# Nanobody substitutions against an ABM domain-containing protein

The target was an ABM domain-containing protein: MAKAYLQITLKINAPEREAATKVYTAYKEPFLSGISGAVSKELLVRDEDVQVLHGFTSEADAKAYLESDLFTNDVVVGLKDLLQAEPEIRIYSTF

The starting nanobody, numbered sequentially along its chain: DVQLVESGGGLVQPGGSLRLSCAASESLSSAYFIAWYRQGPGEQRELVAVITRSGGTNYADSVKGRFTISRDNAKNMVYLLMSNLRPEDTAVYYCNRLRSDPWGQGTQVTVSS

Co-folded model of the target and the binder:
Amino acid sequence: MAKAYLQITLKINAPEREAATKVYTAYKEPFLSGISGAVSKELLVRDEDVQVLHGFTSEADAKAYLESDLFTNDVVVGLKDLLQAEPEIRIYSTF
Amino acid sequence: DVQLVESGGGLVQPGGSLRLSCAASESLSSAYFIAWYRQGPGEQRELVAVITRSGGTNYADSVKGRFTISRDNAKNMVYLLMSNLRPEDTAVYYCNRLRSDPWGQGTQVTVSS
């Protein structure tokens, strides 16, 4: 059974990182408990950006999540004032 | 690389309706998020509505229930149907990818009796 990963990379400047972390924390359990196929959610950080790495049981579930209200509320509503650039969205299947 | 051009603005009475159009220069399939923004006199540009590639939508609280964003990927168009307009909706309206540069000229909406 192939696993899939959704990478959402977010340009967020250092002063806004604490606020972004709070949004991530607020949306983690609703994602894991409420999104079909959701198996993991991690926040990856580096100086240049942050990335929310989402694990799914299938690529189809990752694509469906991107259509969900939870995704829109997390990224568009929760982060809109913190983002410095358009989010980068990539889906990968595991080999 | 998608260029977006706004149109459809005008003068309208309070309580009226207006549909704004956003024409894309090429296929919208590459744009995950298209949004309408507005900027009133002396104000910062604010996000009004967003639509995802698959049709998911979100609205600012100030327009929820009155405005509808839609997209027609076959025609490379995004629309904002504005209903029950109020003087507070007076602004230049812009269509763009989420948090992207550059911005178009926008289209003026004026709600006045």

All structures and binding outcomes here were computed, not measured.

## Round 1: F33Y, V50P, T57K, R99T

The starting nanobody, the first template, received F to Y at position 33, V to P at 50, T to K at 57 and R to T at 99. In CDR1, F33 had touched target F71, V76 and I89. In CDR2, V50 met target V76 and T57 grazed T72. In CDR3, R99 lay against target L83, hydrogen-bonding to its backbone.

The variant was a poorer predicted binder. It could not be placed reliably, and no single substitution could be blamed.

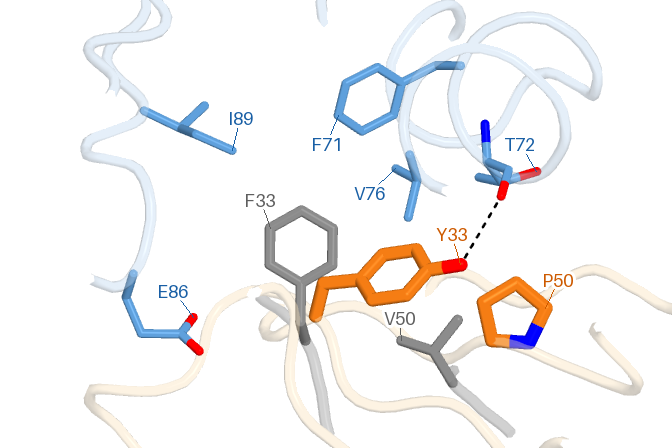
Substitutions at binder positions 33 and 50 near target F71, V76 and I89, with old side chains gray, new ones orange and target residues blue. Each close-up shows one of several predicted models, with close polar atoms joined by dashes; the discussion ignores those that don't recur across predictions.

## Round 2: G56I, N58D

CDR2 took G to I at position 56 and N to D at 58. G56 had no consistent contact, while N58 brushed target T72, N73 and V77.

The pair was predicted to diminish binding. Its position on the target was uncertain, leaving the loss unexplained.

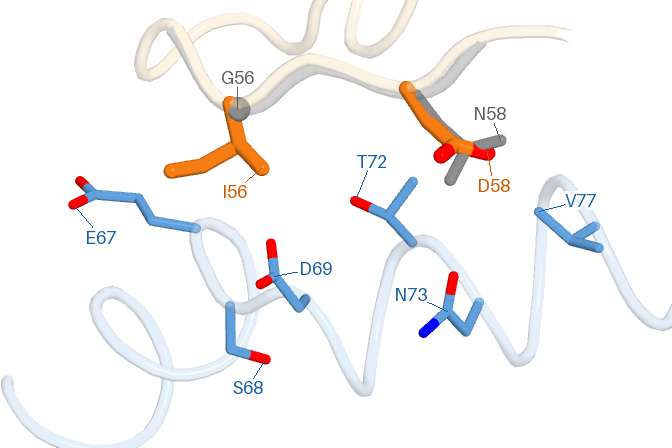
Substitutions at binder positions 56 and 58, overlaid on the template's pose near target T72, N73 and V77.

## Round 3: F33Y, R99D

F to Y at position 33 came with R to D at 99, changing the residues that touched target F71, V76 and I89, and target L83, respectively.

Predicted binding was much weaker, with no dependable pose. A hydroxyl may have suited the nonpolar patch poorly, or the charge reversal near target E86 may have hurt.

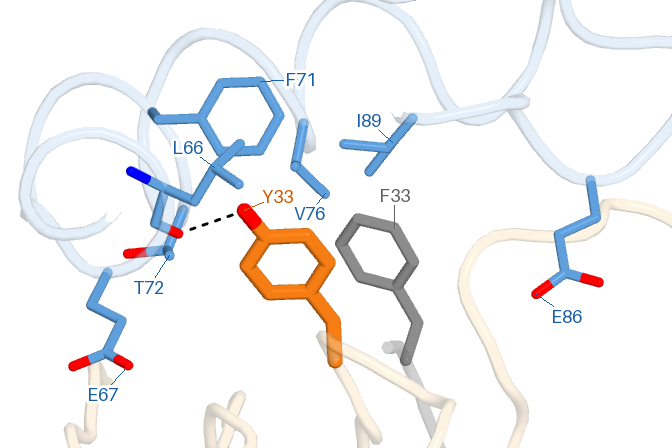
F to Y at binder position 33, near target F71, V76 and I89.

## Round 4: Y32L, R97Y, L98D, S100N

The substitutions were Y to L at position 32, R to Y at 97, L to D at 98 and S to N at 100. Y32 had rested against target L66 and I89. R97 formed a salt bridge with target E86, which L98 and S100 only skimmed.

The set was computed to be unfavorable, and its placement was unresolved. Removing a positive charge and adding a negative one near target E86 was a plausible cause.

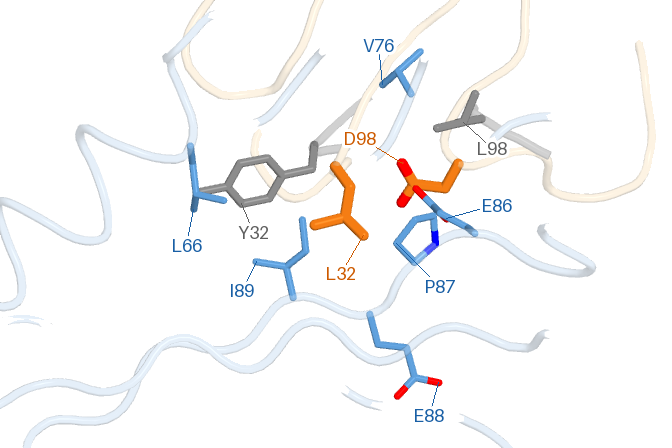
Substitutions at binder positions 32 and 98, overlaid on the template's pose near target L66, E86 and I89.

## Round 5: N58Q

N to Q at position 58 lengthened a side chain lightly touching target T72, N73 and V77.

This variant was predicted to bind more weakly. Without a trustworthy pose, the contacts offered no explanation.

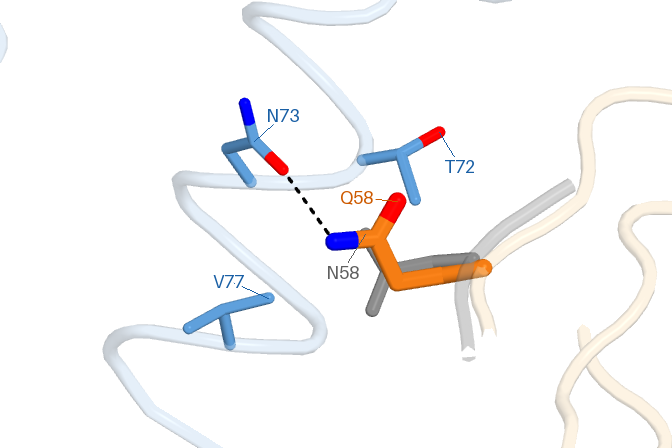
N to Q at binder position 58, near target T72, N73 and V77.

## Round 6: Y32W

Y to W at position 32 enlarged the ring lying against target L66 and I89.

Predicted binding was essentially unchanged, so the template stayed. W32 kept the same partners, and binder N58 settled against target V77. Extra aromatic surface apparently added little.

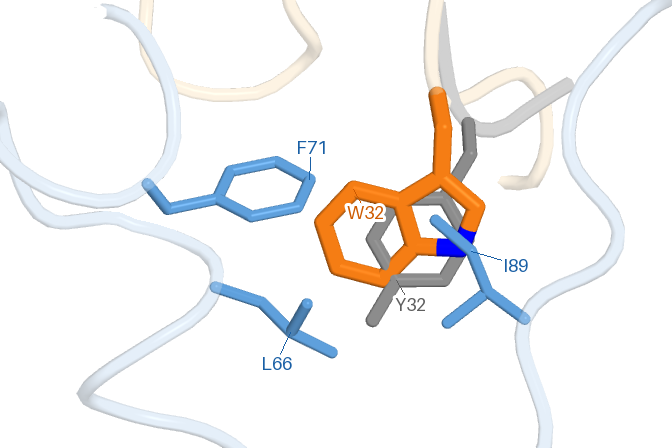
Y to W at binder position 32, near target L66, F71 and I89.

## Round 7: T52V

T to V at position 52 swapped a hydroxyl for a methyl in a CDR2 residue that grazed target L66 and T72.

The substitution was computed to be unfavorable. No reliable pose emerged, though the spot may have had little tolerance for a branched, wholly nonpolar side chain.

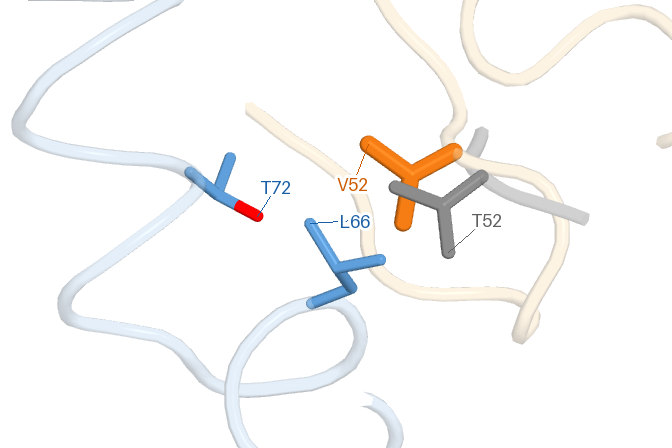
T to V at binder position 52, near target L66 and T72.

## Round 8: F33D, V50Y, S54H, R99V

This round combined F to D at position 33, V to Y at 50, S to H at 54 and R to V at 99. F33 and V50 had shared target V76, S54 touched target E67, and R99 held target L83.

The result was a far poorer predicted binder with an uncertain placement. Putting a charge against a nonpolar patch at position 33 was one of several possible costs.

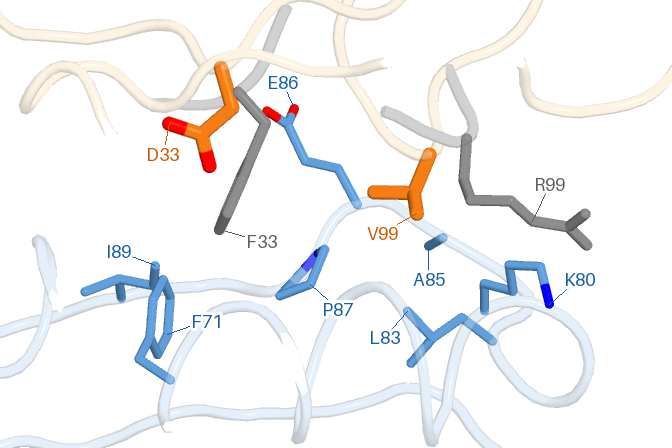
Substitutions at binder positions 33 and 99, overlaid on the template's pose near target F71, L83 and I89.

## Round 9: R99N

R to N at position 99 shortened and neutralized the residue bonded to the backbone of target L83.

It was predicted to diminish binding, and the pose became unreliable. Reaching this target loop probably called for length, positive charge or both.

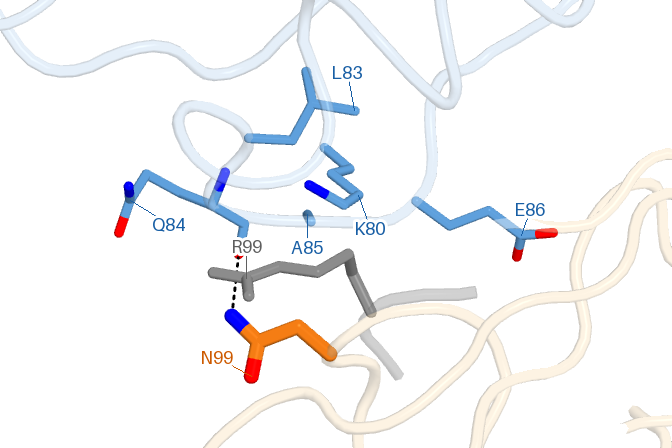
R to N at binder position 99, near target L83, Q84 and E86.

## Round 10: G56I, L98I

G to I at position 56 was paired with L to I at 98. G56 lacked a steady partner, and L98 only brushed target V76 and E86.

The variant was predicted to bind more weakly. It had no clear placement from which to infer a reason.

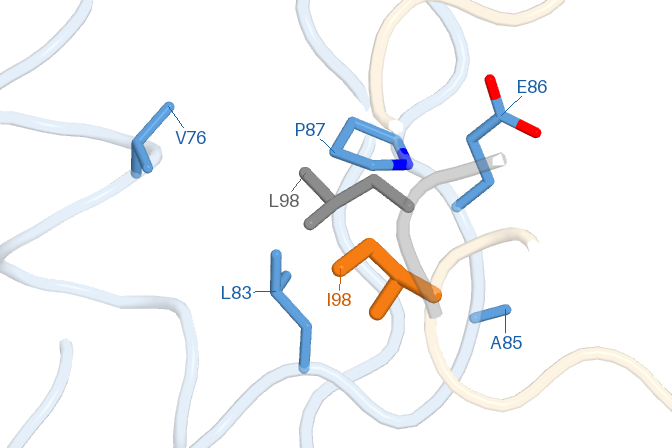
L to I at binder position 98, near target V76, A85 and E86.

## Round 11: Y32R, N58D, L98I, R99K

The substitutions were Y to R at position 32, N to D at 58, L to I at 98 and R to K at 99. Y32 had touched target L66 and I89, and R99 target L83, while N58 and L98 made only glancing contacts.

This was a far better predicted binder and became the template. R32 kept both partners, reached target F71 and formed a salt bridge with target E67, as binder R53 now also did. D58 met target V77 and paired with K80. I98 lay against target A85 and E86, making a backbone-to-backbone hydrogen bond with E86, while K99 hydrogen-bonded to target Q84.

Complementary charges probably helped, but no substitution could take sole credit. D58 and I98 had each appeared in poorer variants, both containing I56.

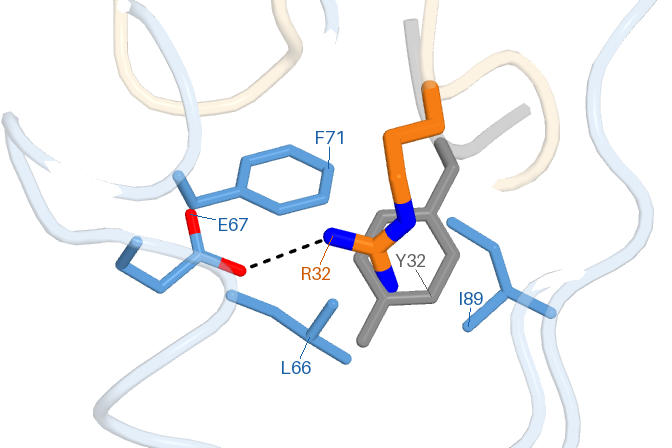
Y to R at binder position 32, near target L66, E67, F71 and I89.

## Round 12: T52A, S54N

The new template took T to A at position 52 and S to N at 54. T52 had grazed target T72 and V76, and S54 had touched target E67.

The pair was predicted to boost binding and was carried forward. A52 nestled against target T72, while N54 hydrogen-bonded to target D69, T72 and the E67 backbone. Binder D58 gained target V76, although R32 lost target F71 and F33 lost target P87. A smaller residue at 52 may have let the amide at 54 approach the helix.

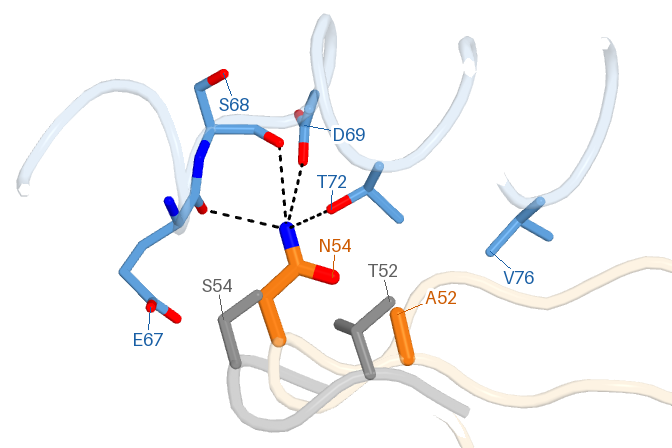
Substitutions at binder positions 52 and 54, near target E67, D69 and T72.

## Round 13: G56H

G to H at position 56 put a ring where glycine had skimmed target T72 and V76.

Binding was predicted to be weaker. H56 hydrogen-bonded to target D69 and touched T72, but binder V50 lost target V76. The polar ring may have gained its bond at the expense of nearby nonpolar contact.

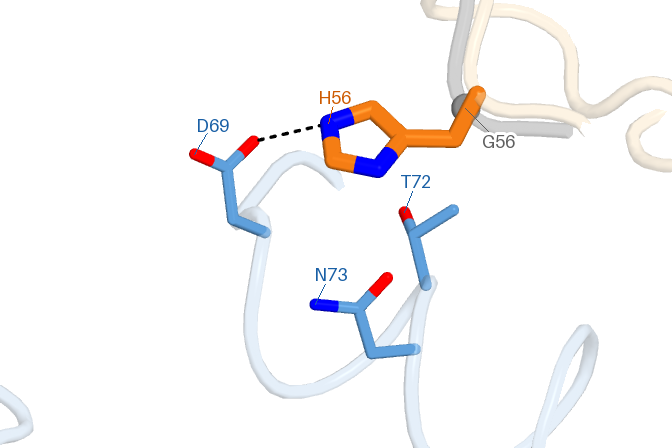
G to H at binder position 56, near target D69, T72 and N73.

## Round 14: R32G, V50A

R to G at position 32 accompanied V to A at 50. R32 had touched target L66 and I89, bonding to the L66 backbone and pairing with E67. V50 had met target V76 and K80.

The pair was computed to be strongly unfavorable, with no credible pose. Losing a salt bridge and nonpolar surface together was the likely cause.

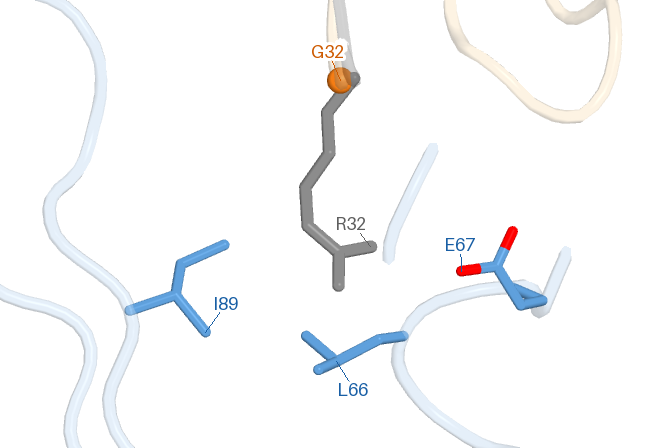
R to G at binder position 32, overlaid on the template's pose near target L66, E67 and I89.

## Round 15: F33Y, N54L

This round made F to Y at position 33 and N to L at 54. F33 had rested against target F71, V75 and V76, while N54 hydrogen-bonded to target E67, D69 and T72.

The variant was a much poorer predicted binder and could not be placed reliably. Leucine's side chain cannot make those bonds. Y33 was also suspect, having appeared only in poorer variants, though never alone.

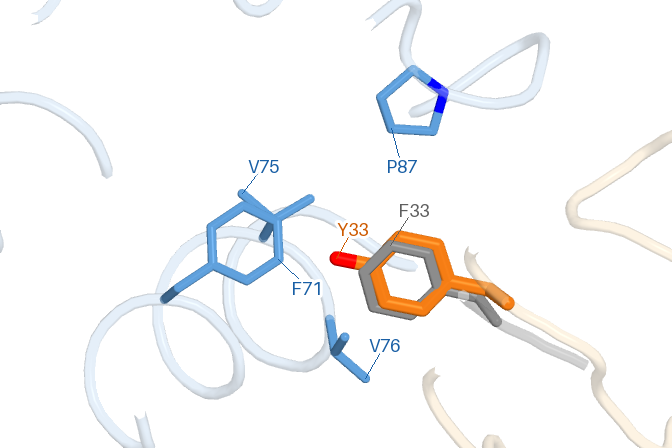
F to Y at binder position 33, near target F71, V75 and V76.

## Round 16: F33G

F to G at position 33 removed the ring touching target F71, V75 and V76.

This was predicted to diminish binding sharply, and the pose became uncertain. The ring probably anchored the nanobody on the helix's nonpolar face.

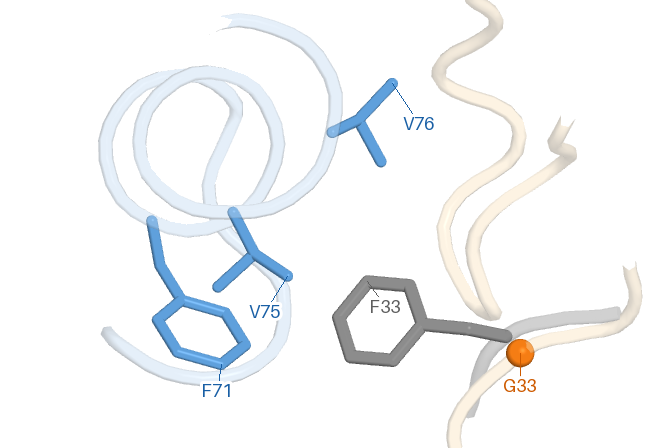
F to G at binder position 33, overlaid on the template's pose near target F71, V75 and V76.

## Round 17: V50Y

V to Y at position 50 enlarged the residue facing target V76 and K80.

The variant was predicted to bind far more weakly. Y50 kept both partners, but binder D58 lost target V76 and V77, suggesting that the ring crowded its neighbor away from the helix.

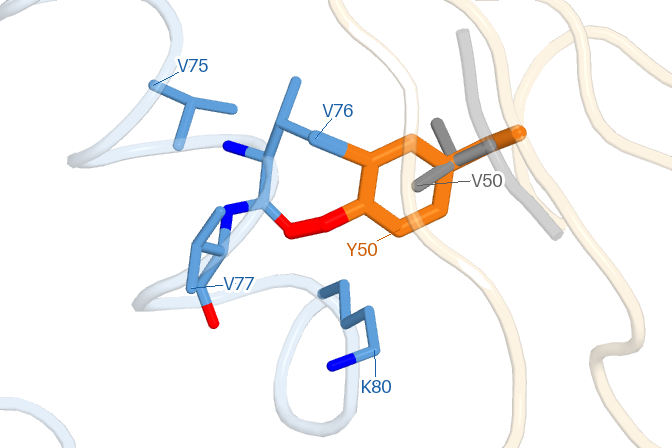
V to Y at binder position 50, near target V76, V77 and K80.

## Round 18: G56I

G to I at position 56 was made alone, replacing the glycine that brushed target T72 and V76.

It was predicted to boost binding and joined the template. I56 lay across target D69, T72, N73 and V76, although binder R32 no longer rested against target L66. Its compact nonpolar side chain apparently fitted the helix better than histidine had. The same substitution featured in the poorer variants of rounds 2 and 10, so its benefit probably depended on the surrounding changes.

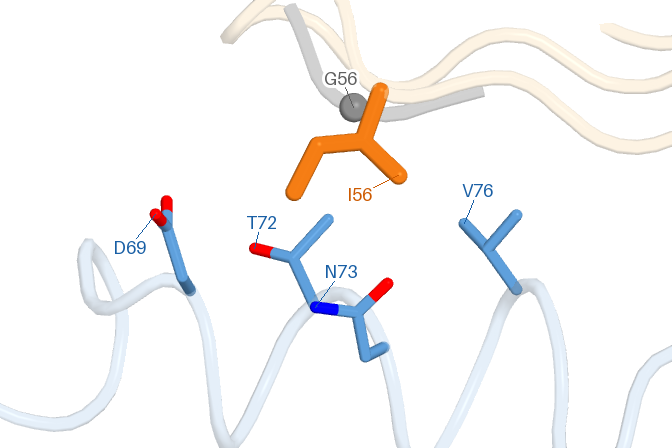
G to I at binder position 56, near target D69, T72, N73 and V76.

## Round 19: R97N

R to N at position 97 replaced the CDR3 residue that formed a salt bridge with target E86.

The substitution was computed to be highly unfavorable. N97 only grazed target E86, and binder R32 regaining target F71 did not compensate. The lost charge pair was the likeliest reason.

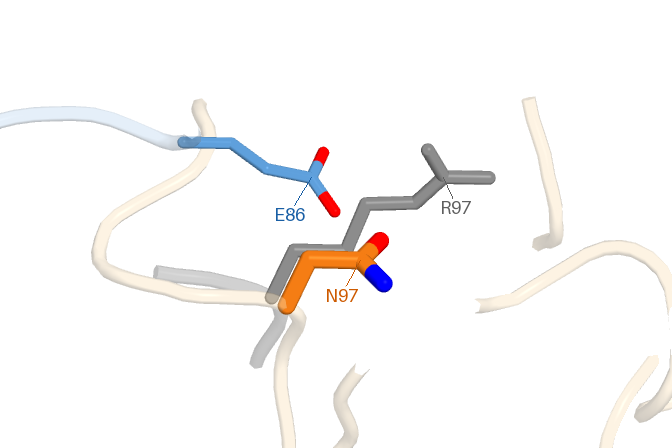
R to N at binder position 97, near target E86.

## The final design and the target's preferences

The best design came from round 18 and was a far better predicted binder than the start, with a confidently modelled interface: DVQLVESGGGLVQPGGSLRLSCAASESLSSARFIAWYRQGPGEQRELVAVIARNGITDYADSVKGRFTISRDNAKNMVYLLMSNLRPEDTAVYYCNRIKSDPWGQGTQVTVSS

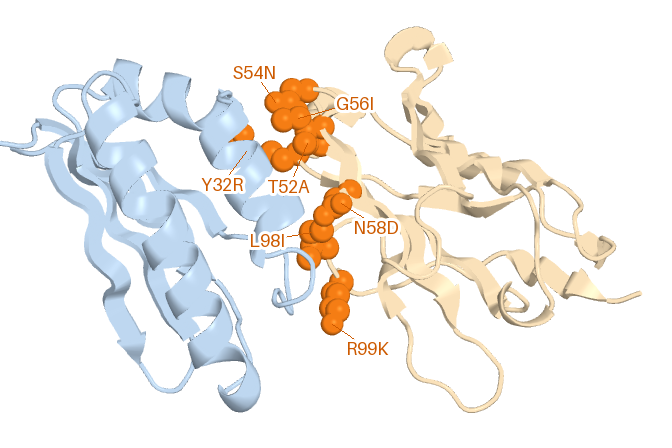
The final complex, with the target pale blue, the binder pale orange and side chains differing from the start as orange spheres.

The predictions favored nonpolar side chains of the right size in the middle of the interface. Binder F33 covered target V75 and V76, I56 lay along the same helix, and V50 and framework L47 met target K80.

Around these, they favored complementary charges: binder R32 and R53 against target E67, D58 against target K80, and R97 against target E86. Small A52 and hydrogen-bonding N54 together suited the region around target T72. I98 and a long, positive K99 held the target loop from L83 to E86.

The predictions argued against removing the ring at binder position 33, placing bulky or polar rings at 50 or 56, valine at 52, glutamine at 58, and short neutral residues at 97 or 99. They also favored retesting substitutions as the template changed, since I56 came out ahead only after other positions had been altered.